# Nanobody variants against L-rhamnose mutarotase from Chitinophagaceae

Target, L-rhamnose mutarotase: MRFLNKYLFAFMLLAACRQPVSTKARDVVMVVNLVDDSVKVRQYLAYHQNVWPEVEAGFRKAGYKNIRLYRCERTVVMIVTVPADADLAAMGRTAEAYDPRCGAWNRMMDAYQVGVPGTQPGQKWVQADLFYQFKADTTGTVSRNPAGKAP

Starting nanobody, numbered sequentially along the chain: QVQLQESGGGLVQTGGSLRLSCKASGRISDFRLIAWSRQAPGKQREFVASIISTDDRTYYSGSVKGRFTVSRDNAKETVYLQMNDLKPEDSAVYYCAATGFFSLFSSIDDADYWGRGTQVTVSS

Predicted starting complex, target first:
């Protein structure tokens, strides 16, 4: 009777099942301006009241964990939560390729979006840099962006 | 897979003109941004000009603005770079590049499609 092999096999299966896969997430902050046209700004917001189901299915297929859009005047801030090891450009391509309506949505949205001041020619969405972070559960330590400096 | 093919490069005297072509094997309207970049020996590749396929907005580097014009012809699935008043410092390999409409990360730096390049040489 092979009781030792049975326990060794079960242990190996347990170890394989417990091998860590990173589930950590990260936030990416993106900024874009809207065109200088109040009618188009209202249309842009109205479209986001009922985002097309195929577009949201594309976001799920690409692996976005959360997408939040904020507006202040003509400026839109998007906070995207992705897997920590995500390739953002590849995710964007995957989402767009999911369904013909994803590309159609992106093409329509492009008509409302322009770059922020100081962006490269033809660029629209830019990633914001983290330069300060406070964590309320930190005792006596201030977290900082490695590139940041205290005043 | 979409391919981009540059043509129209060559040797030209200072003050001369050339027109570069970038022909797509698919539709130019399937891309958001079509751009020209160039690279001289020993230098980093630099942006030259670009065009947005939906509304023909155009952008130019400071070094070429007023001398170069980017345009497109959808019937021929081609983007052009008209280069006038050429200078020796315009000598480089010129590349055509294109990127799609994915709304989160559309930029020149994310171009997925690159041509093989065409040589432009401007003699003194």
């Amino acid at each position: 009777m092979r009781f030792l092999n049975k326990y060794l096999f079960a242990f190996m299966l347990l170890a394989a099942c417990r091998q860590p896969v990173s589930t950590k997430a990260r936030d990416v902050v993106m900024v874009v301006n809207l065109v200088d046209d109040s009618v188009k700004v209202r249309q842009y917001l109205a479209y986001h009241q009922n985002v097309w189901p195929e577009v949201e299915a594309g976001f799920r297929k690409a692996g976005y964990k959360n997408i939040r859009l904020y507006r202040c005047e003509r400026t839109v801030v998007m906070i995207v939560t992705v897997p920590a090891d995500a390739d953002l450009a590849a995710m964007g391509r995957t989402a767009e390729a999911y369904d013909p309506r994803c590309g159609a949505w992106n093409r329509m949205m492009d008509a409302y979006q322009v770059g922020v001041p100081g962006t490269q020619p033809g660029q629209k969405w830019v990633q914001a840099d983290l330069f300060y972070q406070f964590k309320a559960d930190t005792t006596g330590t201030v977290s900082r962006n490695p590139a940041g400096k205290a005043p | 897979q979409v391919q981009l093919q540059e043509s129209g490069g060559g040797l030209v005297q200072t003050g001369g003109s050339l027109r570069l072509s970038c022909k797509a094997s698919g539709r130019i309207s399937d891309f958001r941004l079509i751009a020209w970049s160039r690279q001289a020996p020993g230098k980093q590749r630099e942006f030259v000009a670009s065009i947005i396929s939906t509304d023909d907005r155009t952008y130019y580097s400071g070094s070429v603005k007023g001398r170069f014009t980017v345009s497109r012809d959808n019937a021929k699935e081609t983007v052009y770079l008209q280069m006038n008043d050429l200078k020796p410092e315009d000598s480089a390999v010129y590349y055509c590049a294109a990127t799609g409409f994915f709304s989160l990360f559309s930029s020149i730096d994310d171009a997925d499609y690159w041509g093989r390049g065409t040589q432009v040489t401007v003699s003194s």

Every structure and every change in binding described here is a computed prediction; none has been measured at the bench.

## 1. L104M + F105T

Upon L104M + F105T, the complex with the target is predicted to form more readily, so this variant becomes the parent. Both mutations sit in CDR3, the long third loop. In the starting design, the binder's Leu104 makes only light contact with the target's Met30, Met78 and Trp125, while Phe105 packs against Leu88. Afterwards, Met104 grazes Met30 alone, and Thr105 lightly meets Gln123 and Trp125. The clearer gains lie elsewhere: the binder's Leu33 and Ile52 now pack against Gly122, and Ser106 against Val126. The benefit probably comes from this wider resettling rather than from the two new side chains, and the pair does not reveal which mutation matters more.

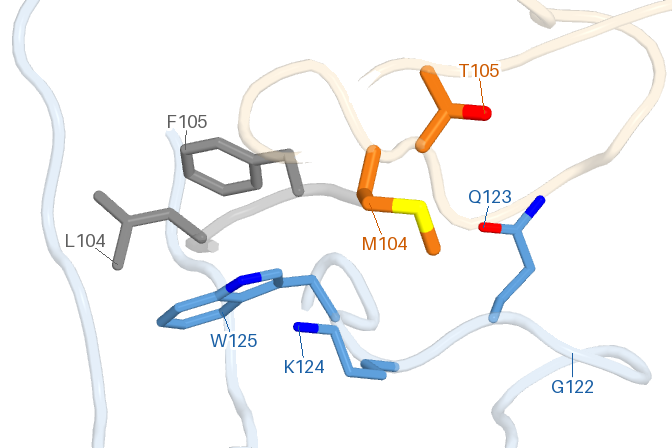
L104M and F105T near target residues Gly122, Gln123, Lys124 and Trp125, with the old binder laid onto the new pose; old side chains are gray, new ones orange and target residues blue. Dashes in these pictures mark polar contacts in a single prediction; only those that persist from model to model count as bonds in the text.

## 2. R32T + S103Q

Set against the parent, R32T + S103Q is computed to be negative for binding, and the parent stays. The binder's Arg32, in CDR1, forms a salt bridge with the target's Asp110, and its side chain hydrogen-bonds to the backbone of Gly122. It also packs against Lys124, despite the like charge there. Ser103, in CDR3, has no steady contact with the target. The variant's interface is not placed with confidence, so its new contacts cannot be read. A likely factor is charge: threonine is neutral and cannot replace arginine's salt bridge to Asp110. The glutamine may contribute too, since the two mutations are not separated.

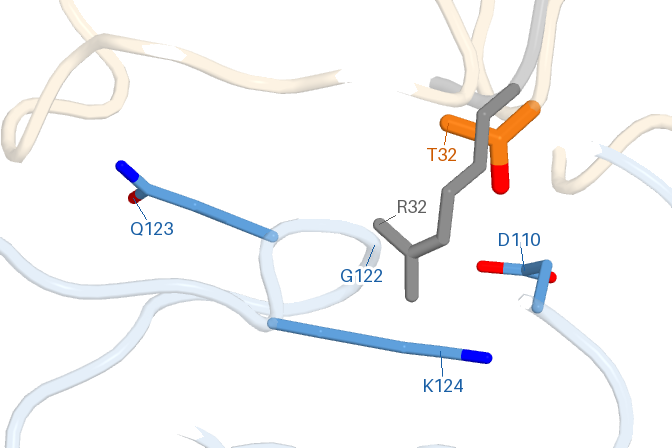
R32T, with target residues Asp110, Gly122, Gln123 and Lys124.

## 3. L33G + F101Y

When L33G + F101Y is introduced, the complex with the target is predicted to be weaker, and neither mutation is kept. In the parent, Leu33 of CDR1 packs against the target's Gly122. Phe101 of CDR3 does more: its backbone hydrogen-bonds to Glu96, and its ring packs against Asn106, Arg107 and Asp110. The model offers no reliable placement for either replacement. Glycine has no side chain with which to restore the leucine's packing, which may explain part of the loss. Tyrosine keeps the aromatic ring but adds a polar hydroxyl, and its share of the effect remains unknown.

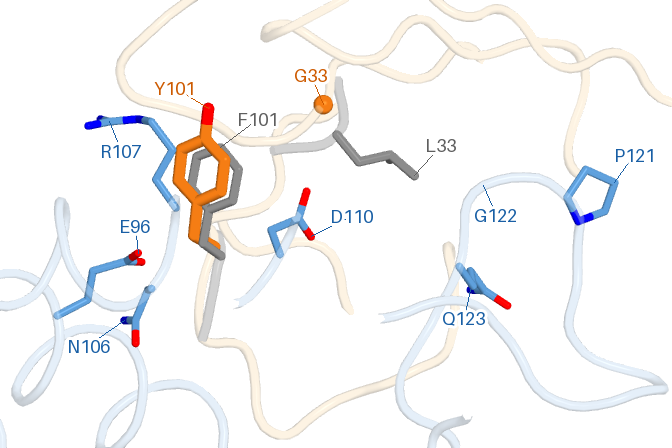
F101Y and L33G, with target residues Glu96, Asn106, Arg107, Asp110, Pro121, Gly122 and Gln123.

## 4. G100N + F101W

Upon G100N + F101W, the complex is predicted to form as readily as before, and the parent is retained. At position 100 in CDR3, glycine lightly touches the target's Glu96; asparagine touches both Glu96 and Arg93, still lightly. Next to it, Trp101 preserves the backbone hydrogen bond to Glu96 and the packing against Arg107 and Asp110, but gives up Asn106. Tryptophan is also large and aromatic, which may be why it can stand in for phenylalanine here. Several contacts disappear elsewhere: Ser29's backbone hydrogen bond to Arg107, Ile52's packing on Gly122 and Asp112's packing on Arg93. The contacts do not show why those losses leave the prediction unchanged.

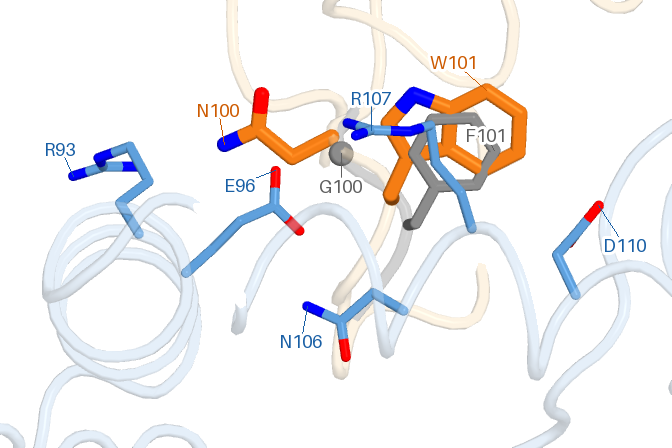
F101W and G100N, with target residues Arg93, Glu96, Asn106, Arg107 and Asp110.

## 5. I108V

Against the parent, I108V is computed to be flat for binding, and isoleucine stays in the design. Residue 108 lies in the later part of CDR3, where its backbone hydrogen-bonds to the target's Gln120. That bond is still there with valine. The two side chains are both hydrophobic and branched, with valine slightly smaller. Because the listed contact comes from the backbone, such a modest trim would be expected to matter little.

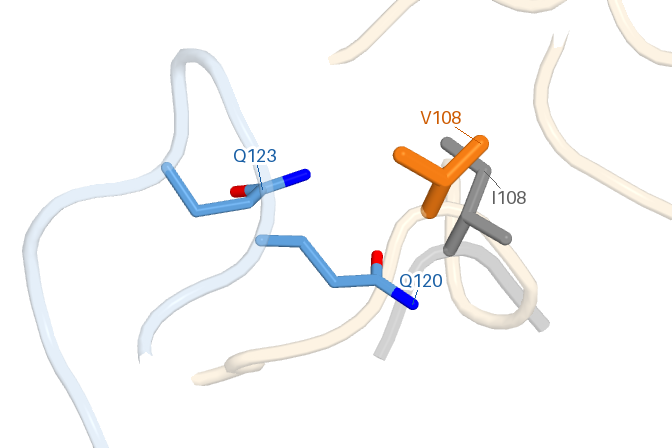
I108V, with target residues Gln120 and Gln123.

## 6. Y59M + S107T

When Y59M + S107T is introduced, the complex is predicted to be weaker, and the parent does not change. The binder's Tyr59, in CDR2, packs against the target's Pro121 and Gly122. Ser107, in CDR3, only brushes Gln120 and Gln123. Neither new side chain has a trustworthy position, so there is no clear picture of what replaces these contacts. Methionine is hydrophobic but lacks tyrosine's broad aromatic ring, which may make it a poorer partner for the proline. Since the serine changes at the same time, the drop cannot be assigned to position 59 alone.

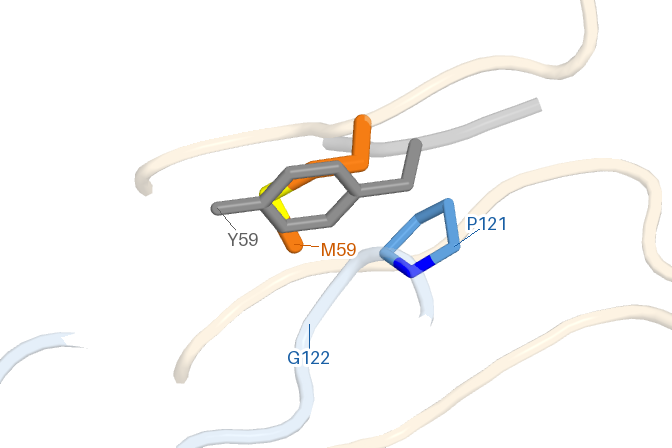
Y59M, with target residues Pro121 and Gly122.

## 7. R32Y + M104F

Upon R32Y + M104F, the complex is predicted to form far less readily, and both mutations are dropped. Arg32 again starts with its salt bridge to the target's Asp110, its side-chain hydrogen bond to the Gly122 backbone and its packing on Lys124. Met104, in CDR3, has only a light contact with Met30. The variant's interface is not confidently placed. Tyrosine can pack and hydrogen-bond, but it carries no positive charge to pair with Asp110, a plausible reason for some of the loss. Phenylalanine at 104 is bulkier and more rigid than methionine, and its contribution is not isolated.

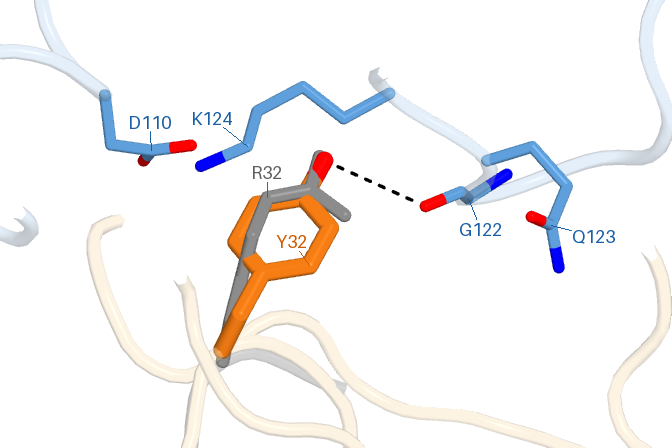
R32Y, with target residues Asp110, Gly122, Gln123 and Lys124.

## 8. Y59S + S107A

Measured against the parent in the same calculations, Y59S + S107A is predicted to be negative for binding, so the parent carries on. This time the contacts can be read. Ser59 still packs against the target's Pro121 but loses Gly122, while Ala107 keeps a light touch on Gln120 and drops Gln123. Away from the mutations, Ile52 no longer packs on Gly122, nor Ser106 on Val126. Serine is much smaller than tyrosine and has no ring, so it probably covers less of the Pro121–Gly122 surface. The alanine may also play a part.

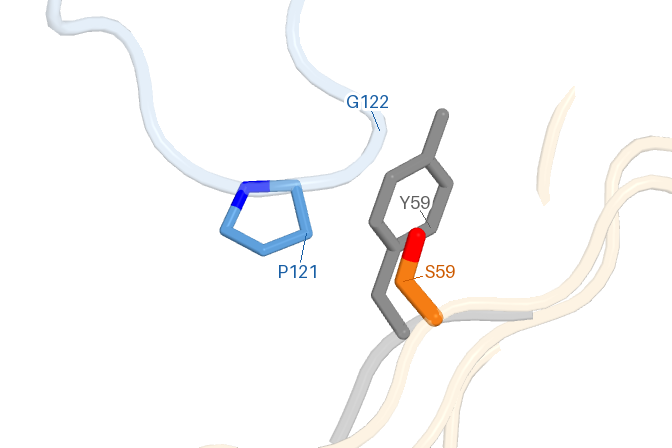
Y59S, with target residues Pro121 and Gly122.

## 9. F101L

When F101L is introduced, the complex is predicted to be weaker, and phenylalanine remains in the parent. This is a single mutation, so the effect belongs to position 101. Leu101 keeps the backbone hydrogen bond to the target's Glu96 and packs against Glu96, Gly103, Asn106 and Arg107, but it no longer packs on Asp110. The binder's Thr54 gains a hydrogen bond to Asp110, while the neighboring Phe102 loses its packing on Phe59. Leucine is hydrophobic but smaller and not aromatic, so the missing ring is a likely cause.

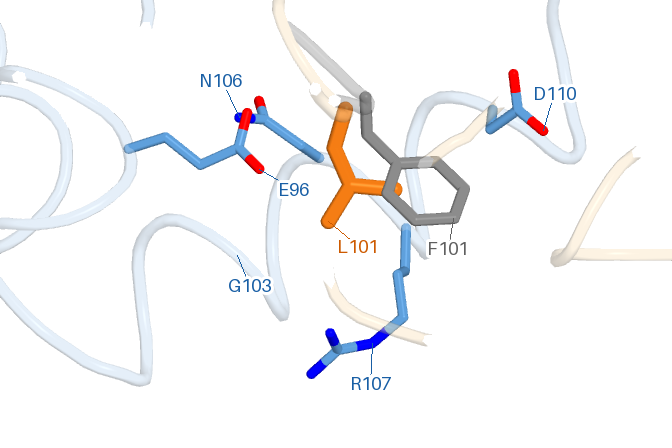
F101L, with target residues Glu96, Gly103, Asn106, Arg107 and Asp110.

## 10. F102L

Upon F102L, the complex is predicted to form less readily, and the parent keeps its phenylalanine. The binder's Phe102, in CDR3, packs against the target's Phe59, Tyr64, Gly92, Ala95 and Asn106, and its backbone hydrogen-bonds to Glu96. With leucine, only light contacts remain, to Gly92, Ala95, Glu96 and Asn106, and the hydrogen bond is gone. Leucine's smaller, nonaromatic side chain probably cannot fill the space that the phenylalanine ring occupies beside Phe59 and Tyr64.

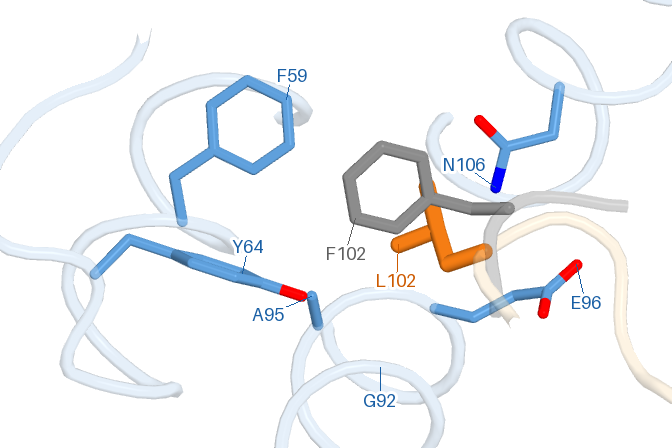
F102L, with target residues Phe59, Tyr64, Gly92, Ala95, Glu96 and Asn106.

## 11. S103A + D110I

Compared with the parent, S103A + D110I is computed to be strongly positive for binding, and it becomes the new parent. Neither the binder's Ser103 nor its Asp110, both in CDR3, has a steady target contact beforehand. Ala103 now packs against the target's Met78 and Trp125, and Ile110 against Met30, Leu88 and Ala89. Nearby, Phe47 gains Gln120, Met104 gains Val28 and Thr105 gains Gly92, while Ser106 loses Val126 and Asp112 loses its packing on Arg93. Hydrophobic side chains suit this largely nonpolar surface better than a hydroxyl or a negative charge, which likely underlies the gain. How the two mutations share it is not known.

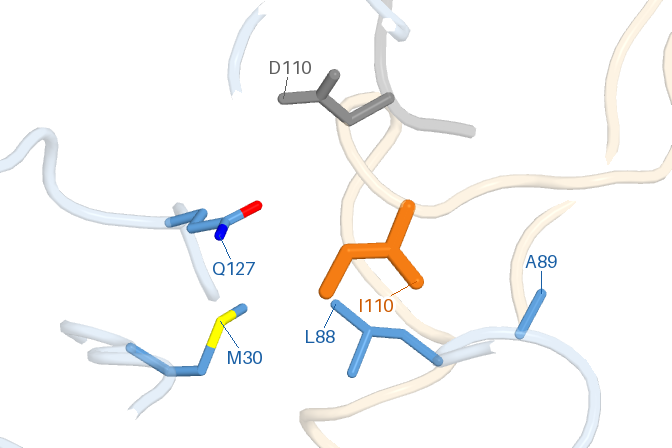
D110I, with target residues Met30, Leu88, Ala89 and Gln127, the old binder laid onto the new pose.

## 12. T105I + S107N

When T105I + S107N is introduced, the complex is predicted to be no different, and the parent is unchanged. Thr105 packs on the target's Gly92 and hydrogen-bonds to Glu96. Ile105 loses that hydrogen bond but packs more widely, on Ala89, Gly92, Arg93 and Glu96. At 107, serine's scattered light contacts give way to a hydrogen bond from the asparagine side chain to the backbone of Trp125. Met104 also gains Val80, while Phe47 loses Gln120. The extra hydrophobic packing at 105 may simply offset the lost polar contact, though the paired mutations could also mask opposing effects.

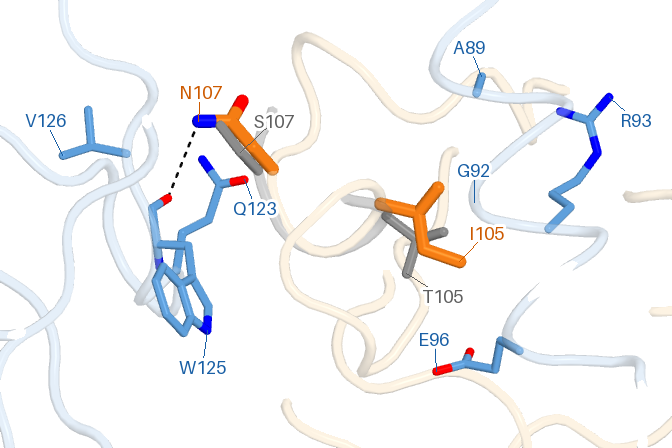
T105I and S107N, with target residues Ala89, Gly92, Arg93, Glu96, Gln123, Trp125 and Val126.

## 13. F101Y + A103G

Upon F101Y + A103G, the complex is predicted to form far less readily, and neither mutation goes forward. In the parent, Phe101 holds its backbone hydrogen bond to the target's Glu96 and packs on Asn106, Arg107 and Asp110. Ala103 packs on Met78 and Trp125. No dependable placement is available for the variant. Glycine removes the small methyl group that makes the contact at 103, and this may account for some of the loss. Tyrosine at 101 has again been tried only beside another mutation, so its own effect stays unresolved.

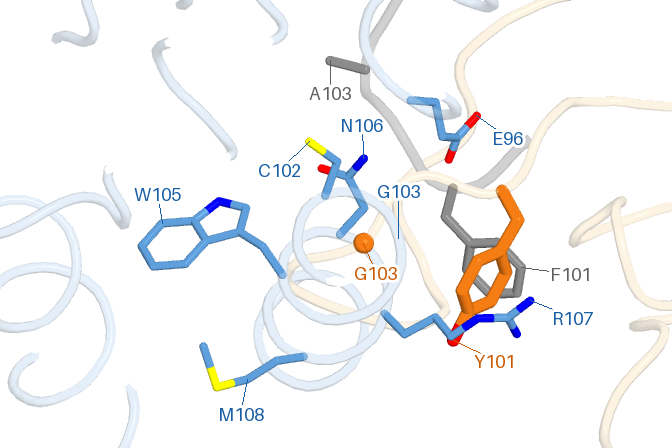
F101Y and A103G, with target residues Glu96, Cys102, Gly103, Trp105, Asn106, Arg107 and Met108, the variant laid onto the earlier design's pose.

## 14. Y59R + I110V

Relative to the parent, Y59R + I110V is predicted to be strongly negative for binding, and the parent stays in place. Tyr59 packs on the target's Pro121 and Gly122, and Ile110 on Met30, Leu88 and Ala89. The new interface has no confident placement. Arginine is long and charged and offers no aromatic ring to Pro121, a likely disadvantage. Valine is only slightly smaller than isoleucine, but it may reach less of its hydrophobic surroundings. The two contributions cannot be separated.

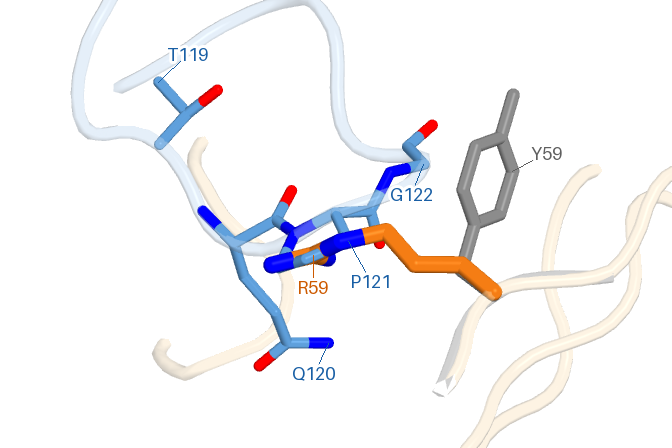
Y59R, with target residues Thr119, Gln120, Pro121 and Gly122, the variant laid onto the earlier design's pose.

## 15. D112A

When D112A is introduced, the complex is predicted to be tighter, and this variant takes over as the parent. The binder's Asp112, near the end of CDR3, packs on the target's Ala89 and forms a salt bridge with Arg93. Alanine gives up that salt bridge, but its backbone hydrogen-bonds to Arg93. Meanwhile, Thr105 gains packing on Glu96 and Ala111 on Ala89. It is notable that losing a salt bridge accompanies a better prediction. Perhaps a small, neutral side chain sits more comfortably beside Ala89 than a charged one, and lets the neighboring residues settle closer.

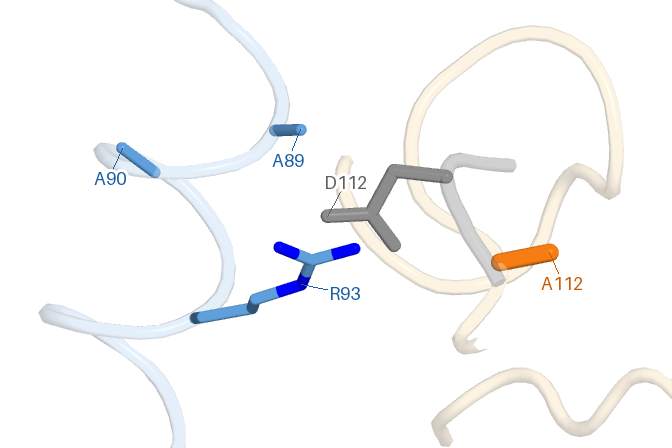
D112A, with target residues Ala89, Ala90 and Arg93.

## 16. A111P

Upon A111P, the complex is predicted to form less readily, and alanine is kept. Ala111 packs on the target's Ala89, whereas Pro111 hardly meets it. The effects reach along CDR3: Met104 trades its packing on Leu88 for Tyr64, and Thr105 loses its packing on Glu96. Proline's ring restricts the backbone, so it may prevent the loop from adopting the shape that supports these contacts.

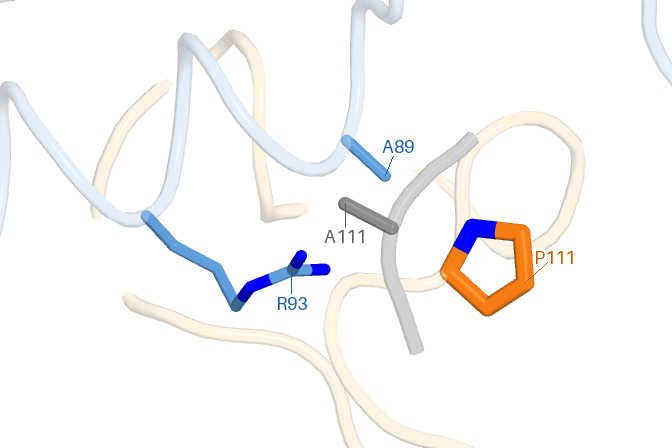
A111P, with target residues Ala89 and Arg93.

## 17. S106G

Next to the parent, S106G is computed to be negative for binding, and the serine remains. Residue 106 lightly touches the target's Gln123 and Trp125 with either side chain. The one listed loss is at Met104, which no longer packs on Met78. Glycine makes a backbone more flexible, so a less settled CDR3 is a possible reason, but the contacts alone do not explain the result well.

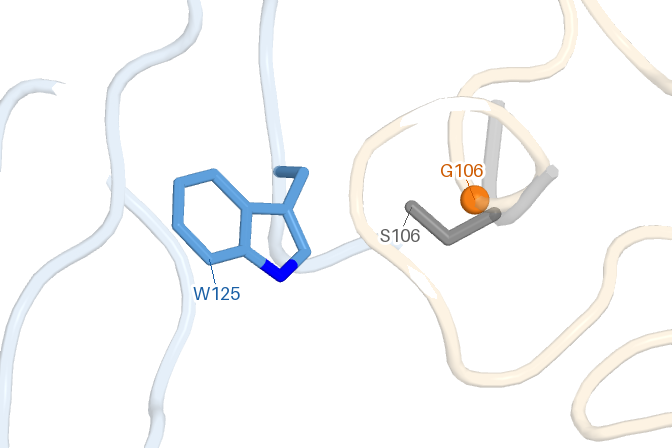
S106G, with target residue Trp125.

## 18. A103S + A111P

When A103S + A111P is introduced, the complex is predicted to be weaker, and the parent is left as it was. Ser103 still packs on the target's Met78 and Trp125, while Pro111 again has only slight contact with Ala89. Met104 gains Tyr64 and Trp114 gains Ala89, but Ile52 loses Gly122, Met104 loses Leu88 and Thr105 loses Glu96. Because A111P is also unfavorable on its own, the proline probably explains at least part of this result. The serine's effect cannot be judged separately.

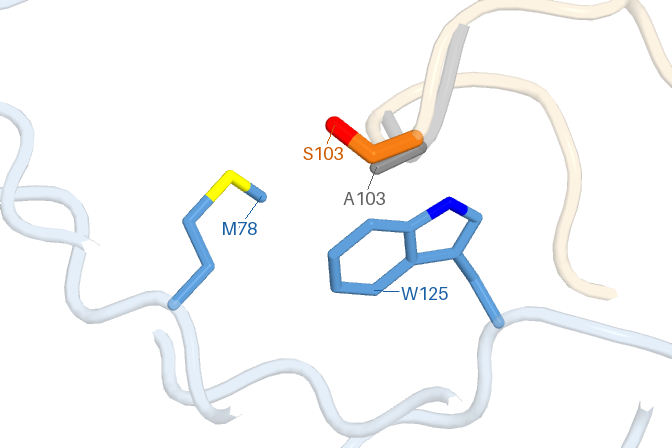
A103S, with target residues Met78 and Trp125.

## The final design

The best design is the parent from D112A. It carries S103A, L104M, F105T, D110I and D112A, and its predicted binding is far better than that of the starting nanobody.

Final nanobody: QVQLQESGGGLVQTGGSLRLSCKASGRISDFRLIAWSRQAPGKQREFVASIISTDDRTYYSGSVKGRFTVSRDNAKETVYLQMNDLKPEDSAVYYCAATGFFAMTSSIDIAAYWGRGTQVTVSS

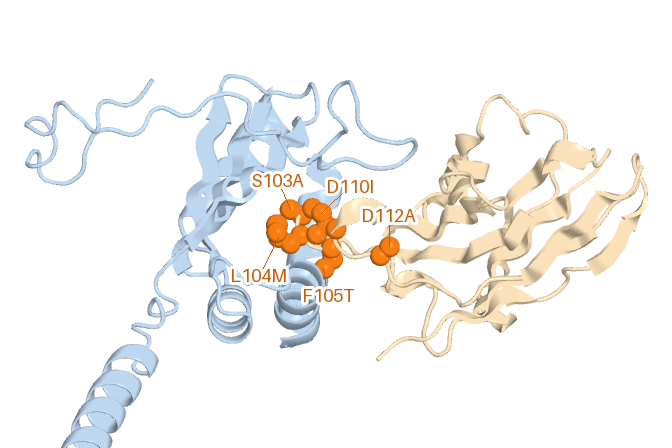
The whole final complex, with the target in pale blue, the binder in pale orange and the side chains that differ from the start shown as orange spheres.

## What this target wants from a binder

The predictions favor a CDR3 that presents two aromatic residues followed by small and hydrophobic ones. Phe101 and Phe102 anchor the loop around the target's Glu96, Asn106 and neighboring residues, and leucine is unfavorable at either position. Tryptophan appears tolerable at 101, at least alongside G100N; tyrosine there does poorly, but only in combinations.

Beyond them, the target's Met30, Met78, Leu88, Ala89 and Trp125 favor modest hydrophobic side chains: alanine at 103, methionine at 104 and isoleucine at 110. The support for 103 and 110 comes from paired mutations, so their separate values are uncertain. Position 105 seems to accept threonine or isoleucine, and 108 isoleucine or valine. Small, neutral alanine is preferred to aspartate at 112, even though aspartate can pair with Arg93. Alanine at 111 and serine at 106 are better left alone, since proline and glycine, respectively, weaken the predicted complex.

Outside CDR3, the target's Asp110 calls for a positive charge, supplied by Arg32, and the Pro121–Gly122 surface for a broad aromatic side chain, supplied by Tyr59. Every replacement tried at these two positions is unfavorable, though always with a second mutation present. Leu33 adds hydrophobic packing on Gly122, with similarly indirect support.

What to avoid, then, is removing the charge at 32, losing the ring at 59, 101 or 102, placing a negative charge near Ala89, or stiffening CDR3 with proline at 111. A salt bridge is not automatically worth keeping: here, the predictions favor the one to Asp110 and not the one to Arg93.